# Editing a minibinder against dihydrofolate reductase

The target, dihydrofolate reductase from Verrucomicrobiota: MAMMKLKAIVAMSSNRVIGLDADLPWNLPEDLRWFKKLTMGHPIVMGRKTMDSIGKPLPGRRNIVVSRSLDEAPDGYDLIHDAGNVREELAEEDVVFLIGGAEIYRILLPDCDEVYLTYVFREYDGDTFLPPFEEDFELAEVMDRTEEFELRRYESKS

The starting binder, 65 residues long: KIFTKKEIRYLLMQYADEDIKRFSSYWKEYLKENGYYDDSDEKKRNELFYEAFDKFYKILEEENQ

A model of the two together, with the target as the first chain:
């Protein structure tokens, strides 16, 4: 069986903010365009807070929520009870994207094969931050640059 | 105001790629016209974003009639 590739996709300010009040502190339509392009047709894995923030399942993608406290999957979602089971439960998938939030990244970023990082140049006030990952990953590609952000693809050194 | 910030993001993800690009250009121009790049007041920036999207949405609605 071919091994599944686990990828993270995340936007982070220059001061490492990824969230404020259960939402994004910025509005970046070009980043949203990339998010759609990269994730379309692949399973997306999220925590409960991110599921609530989005509000309903994203079309064209298998929506998977990770939660210890939910008894059953909400309509339009698949449920995984433990983040540690993601690779095992999705082993038959080709590519899986982690789309947040901070707790999902904290647990699963070390296991990712690739990270797609939207590096937002501005600093933002925030309450949610991306754990350090850069020592274990190597910048492989700069995919886009606008006045507001640079989209980077990192690959795991291991 | 027609939509929340989260609703705008969800709607943009339903748009064709060309319309997302078109809104992105519209939004950049809207910021410049309102002179807001030098102010880190995110509340005001968000207000302008809502305004820009509401206007853009109406433009698309008129084009589809």
């Amino acid at each position: 069986m071919a091994m599944m590739k686990l990828k993270a996709i995340v936007a982070m300010s220059s001061n490492r903010v990824i969230g404020l009040d259960a939402d994004l502190p910025w509005n970046l339509p070009e980043d949203l365009r990339w998010f759609k392009k990269l994730t379309m047709g692949h399973p997306i894995v999220m925590g409960r807070k991110t599921m609530d923030s989005i509000g309903k399942p994203l079309p064209g993608r298998r929506n998977i929520v990770v939660s210890r406290s939910l008894d059953e999957a909400p309509d339009g979602y698949d449920l995984i009870h433990d983040a540690g089971n993601v690779r095992e439960e999705l082993a038959e998938e080709d590519v899986v994207f982690l789309i947040g939030g901070a707790e999902i990244y904290r647990i699963l970023l070390p296991d990712c094969d690739e990270v797609y990082l939207t590096y937002v140049f501005r600093e933002y006030d925030g309450d949610t931050f991306l754990p350090p990952f850069e020592e274990d990953f190597e910048l492989a590609e700069v995919m886009d640059r606008t006045e507001e952000f640079e989209l980077r693809r990192y690959e795991s050194k291991s | 105001k027609i939509f929340t910030k989260k609703e705008i993001r969800y709607l943009l993800m339903q748009y064709a790629d060309e319309d997302i690009k078109r809104f992105s250009s519209y939004w950049k121009e809207y910021l410049k016209e309102n002179g807001y790049y030098d102010d880190s007041d995110e509340k005001k920036r968000n207000e302008l974003f809502y305004e820009a999207f509401d206007k853009f949405y109406k433009i698309l609605e008129e084009e589809n009639q």

The binder's first helix lay across the target's A22–N27 loop, L32 and F35, and the K56–P59 loop. Its second helix faced target P29, E30 and R33, while its third reached target N27, R122 and E148. All structures and binding outcomes here were computed, not measured.

## Q14->M, F23->R and E42->K

With Q14->M, F23->R and E42->K, the predicted complex seemed far more loosely bound. No reliable placement emerged. Binder Q14 and F23 had touched target P59 and P29, and binder E42 had formed a salt bridge with target R122. Reversing that charge may have hurt, but no edit was isolated.

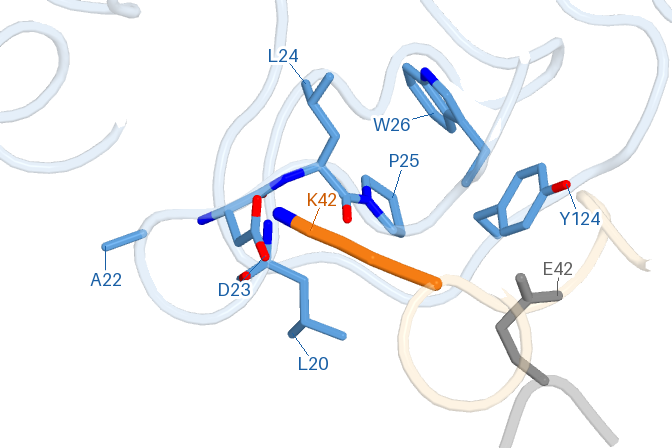
E42->K overlaid on the earlier pose near target P25, W26 and Y124, with the old side chain gray, the new orange and target residues blue. Throughout, dashed lines are the polar contacts of just the one model drawn; only those that persist from model to model count as bonds in the text.

## K21->F

Relative to the working design, K21->F made a far poorer predicted binder. Binder K21, in the second helix, had rested against target R33. Removing a like-charge pairing might sound helpful, yet the model could not place this variant confidently, and the old contacts did not explain why.

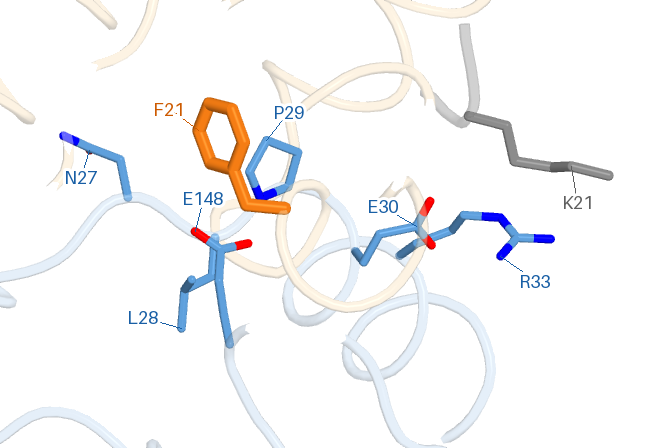
K21->F overlaid on the earlier pose near target E30 and R33.

## L12->N, S24->A and F49->Y

For L12->N, S24->A and F49->Y, predicted affinity fell sharply. The pose became uncertain. Binder L12 had met target L32, binder S24 had hydrogen-bonded to target E30, and binder F49 had covered target N27 and P29. Polar asparagine is a poor partner for leucine, though any of these edits could have contributed.

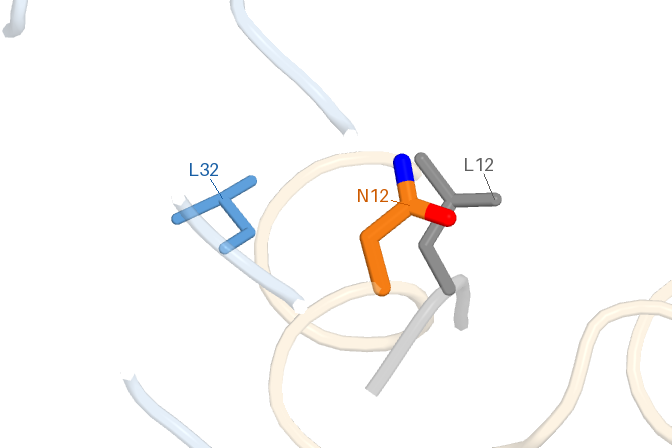
L12->N beside target L32.

## Q14->R

With Q14->R, the modelled complex seemed more loosely bound. Glutamine, at the end of the first helix, had leaned on target P59, whereas arginine only grazed P59 and K36. Binder D17 also lost its salt bridge to target K37. The longer side chain apparently fitted this edge less well.

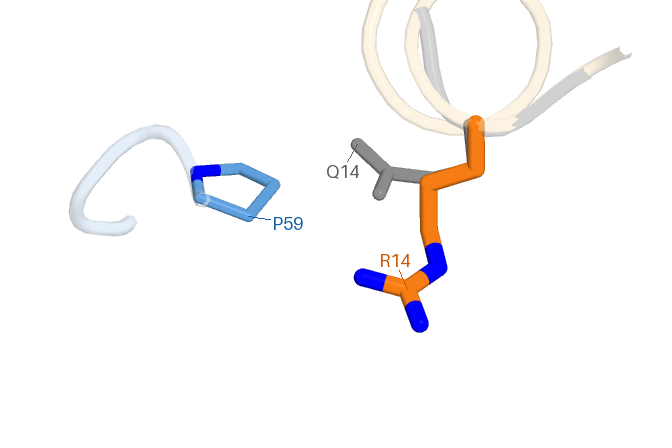
Q14->R beside target P59.

## K5->R

K5->R made a better predicted binder than the working design. The first-helix lysine had hydrogen-bonded to target L24's backbone and touched target N27. Arginine kept that bond, added a salt bridge to target D23, and hydrogen-bonded to target N27 and the W26 backbone. Its guanidinium group can serve several acceptors at once, which probably suited this loop. The edit was carried forward.

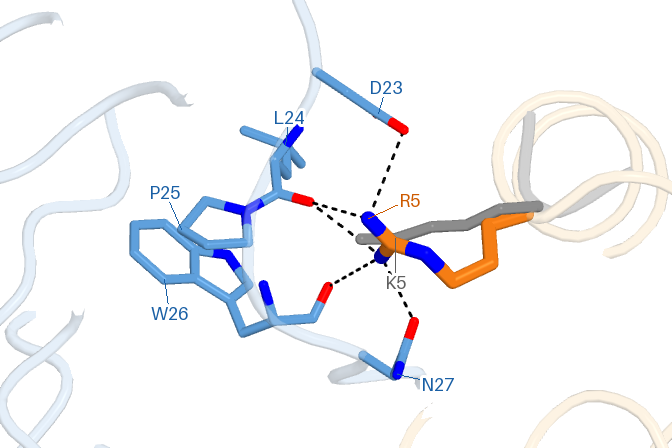
K5->R along the target loop from D23 to N27.

## S24->D

For S24->D, predicted affinity roughly matched the working design's. Serine's hydrogen bond to target E30 gave way to contact with target P29 and E30, placing like charges together. Elsewhere, salt bridges appeared while backbone hydrogen bonds disappeared, so gains and losses may have cancelled. Serine stayed.

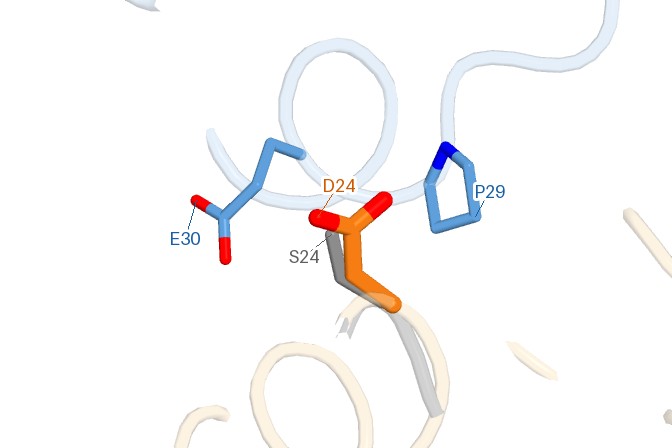
S24->D beside target P29 and E30.

## R45->N

With R45->N, the predicted complex seemed more tightly bound. The third-helix arginine had sat near target R122, another positive charge. Asparagine removed that likely repulsion and hydrogen-bonded to target N27. Binder W27 also gained a bond to target N27's backbone, and binder K28 a salt bridge to target E148. This became the working design.

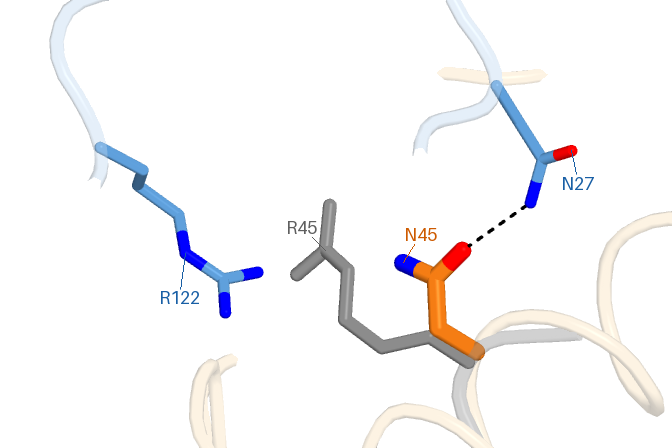
R45->N with target N27 and R122.

## R9->K

R9->K made a far poorer predicted binder. Lysine preserved the first helix's salt bridge to target D23 but lost arginine's contacts with target L24 and L32. Charge alone was apparently insufficient: arginine's longer reach and flat end probably also helped cover those leucines.

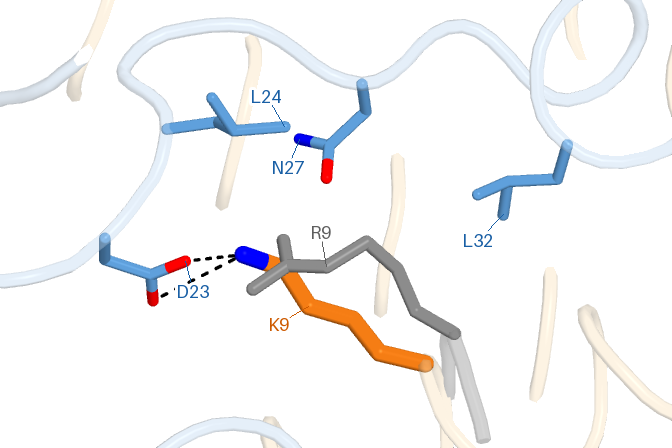
R9->K among target D23, L24 and L32.

## I20->K

For I20->K, predicted affinity decreased greatly. Isoleucine in the second helix had lain against target R33, and the variant had no dependable pose. Replacing a hydrophobic contact with a positive charge beside that arginine was a plausible cause.

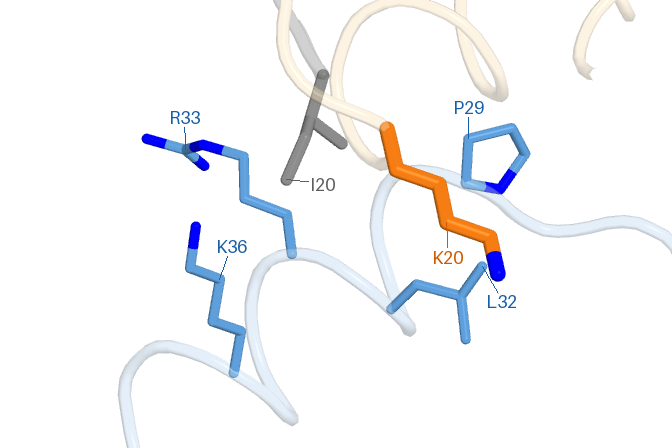
I20->K overlaid on the earlier pose near target L32, R33 and K36.

## Y15->L, D39->P and E42->Q

With Y15->L, D39->P and E42->Q, the modelled complex seemed more tightly bound. Binder loop positions 15 and 39 kept their backbone hydrogen bonds to target K36 and R122, respectively. Glutamine 42 traded the salt bridge with target R122 for a hydrogen bond to target P25's backbone. Proline may have stiffened its loop, but the credit could not be divided. All three edits were kept.

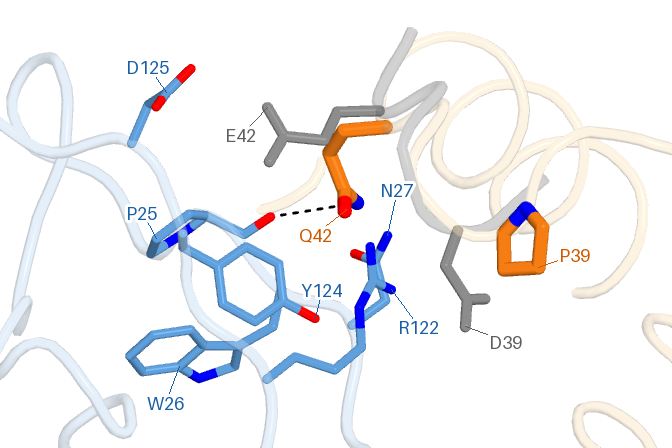
E42->Q and D39->P near target P25, R122 and Y124.

## R9->W and Q42->V

R9->W with Q42->V made a poorer predicted binder than the working design. Tryptophan reached target L32, F35, I54 and L58 but gave up the salt bridge to target D23, while binder Y10, M13 and Q14 lost contacts. Valine touched target P25 without glutamine's hydrogen bond. The new hydrophobic contacts apparently did not repay these losses.

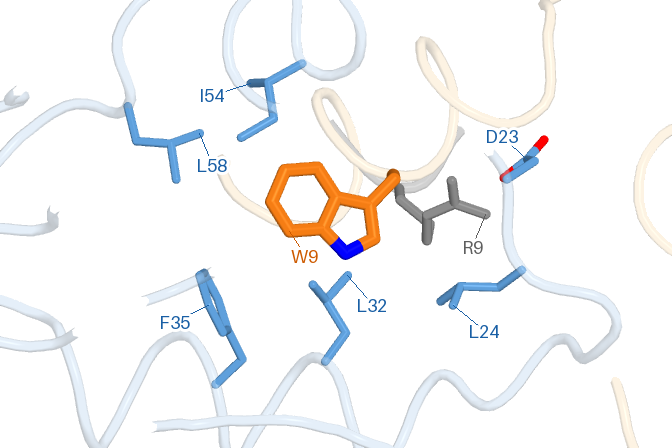
R9->W among target D23, L32, F35, I54 and L58.

## Q14->F and K21->Q

For Q14->F with K21->Q, predicted affinity dropped steeply. The binder could not be positioned with confidence. These residues had touched target P59 and R33, respectively, and both positions had already proved sensitive, so either edit could have been responsible.

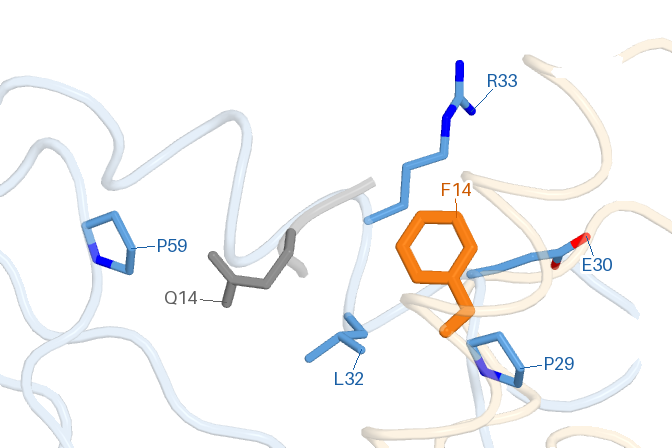
Q14->F overlaid on the earlier pose, with target L32, R33 and P59.

## S24->D and W27->F

With S24->D and W27->F, the predicted complex seemed more tightly bound. Aspartate retained a hydrogen bond to target E30's backbone and added contact with target P29. Phenylalanine stayed against target N27 and P29, though without tryptophan's hydrogen bond, and binder K28 regained its salt bridge to target E148. S24->D alone had changed little in an earlier design, hinting that the smaller ring, or the combination, mattered. Both edits were carried forward.

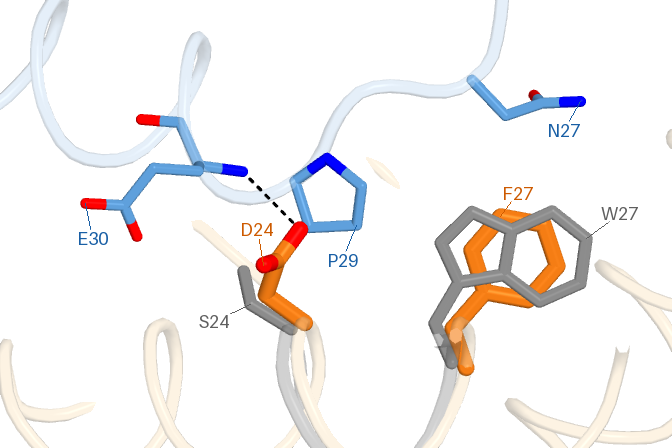
S24->D and W27->F beside target N27, P29 and E30.

## Q14->T, K21->E and D24->E

Q14->T, K21->E and D24->E together made a far poorer predicted binder. Threonine still touched target P59, and both glutamates gained salt bridges to target R33. However, binder R5 lost its hydrogen bonds to target W26 and N27, and binder K6 its bond to target A22. That weakened hold on the loop may have outweighed the new charge pairs.

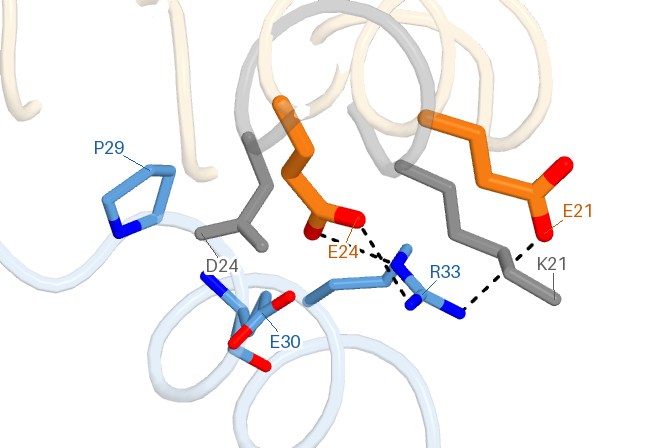
D24->E and K21->E near target P29, E30 and R33.

## K21->N, D24->N and F49->P

For K21->N, D24->N and F49->P, predicted affinity decreased markedly. No trustworthy pose remained to compare with the former contacts at target R33, E30 and N27. Proline could have disrupted the third helix, although losing binder K21 was another candidate.

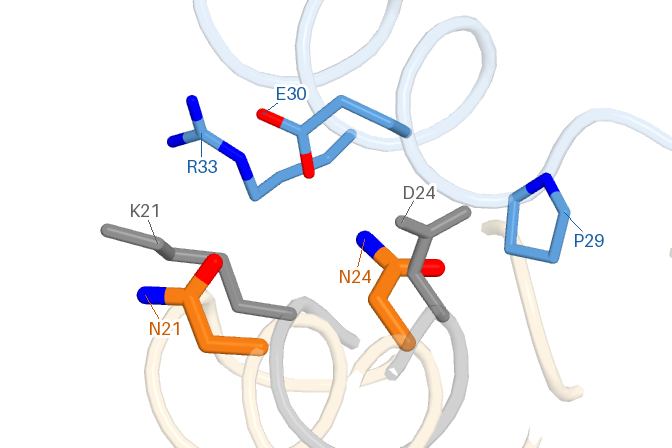
D24->N and K21->N overlaid on the earlier pose near target P29, E30 and R33.

## K21->R

With K21->R, the modelled complex seemed about as tightly bound. Arginine lay against target R33 as lysine had, despite their like charges. Taken with the other substitutions here, this suggested a preference for a long, positive side chain. Lysine was retained.

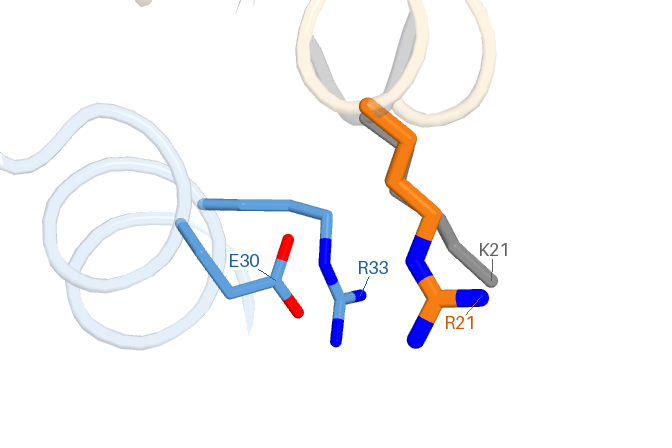
K21->R beside target E30 and R33.

## F49->L

F49->L made a roughly equivalent predicted binder. Leucine preserved the third helix's contact with target N27, so an aromatic ring seemed unnecessary, although binder R5 lost its bond to target W26's backbone. The working design kept phenylalanine.

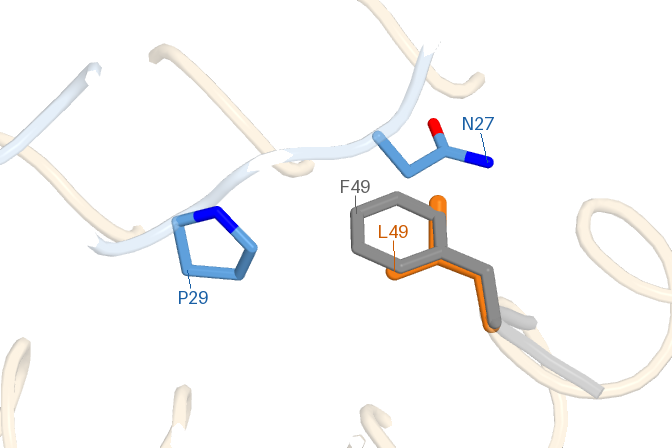
F49->L near target N27 and P29.

## D17->E

For D17->E, predicted affinity about matched the working design's. The longer acid maintained the second helix's salt bridge to target R33 and also touched target K37, while binder K21 paired with target E30. These additions brought no clear benefit, and aspartate stayed.

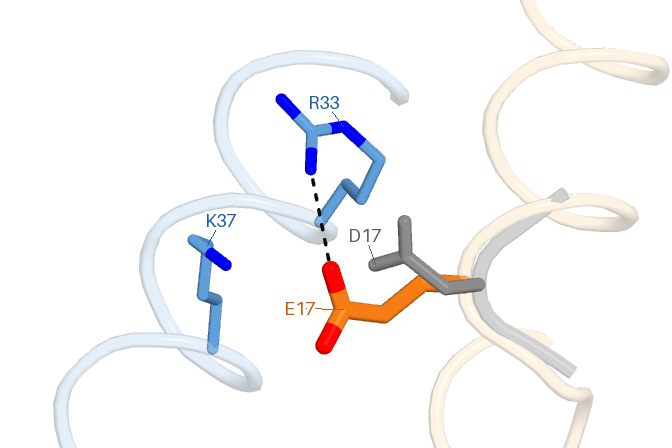
D17->E beside target R33 and K37.

## The final design

The best design combined K5->R, Y15->L, S24->D, W27->F, D39->P, E42->Q and R45->N. It was predicted to bind far better than the start, with a confidently modelled interface.

Its sequence: KIFTRKEIRYLLMQLADEDIKRFDSYFKEYLKENGYYDPSDQKKNNELFYEAFDKFYKILEEENQ

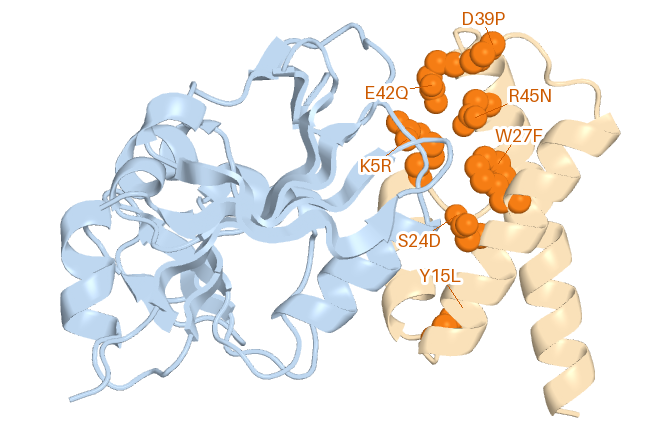
The final complex, with the target pale blue, the binder pale orange and side chains that differ from the start as orange spheres.

## What this target wants

The predictions favored arginine at binder positions 5 and 9, both pairing with target D23. The first bonded along the loop, and the second also covered target L24 and L32. Binder Y10, L12 and M13 supplied the neighboring hydrophobic surface, though none was tested alone, and glutamine was preferred at 14.

Around target R33, the predictions favored hydrophobic isoleucine at binder position 20 and lysine or arginine at 21, with either acid serving at 17. Near target N27 and P29, they favored binder F27 together with D24, and accepted phenylalanine or leucine at 49. Neutral amides at binder positions 42 and 45 suited the region around target P25, N27 and R122, with only the latter tested alone.

The predictions argued against positive charge at binder positions 14, 20 and 45, against lysine at 9 or phenylalanine at 21, and against gaining salt bridges at the expense of hydrogen bonds to the target's A22–N27 loop.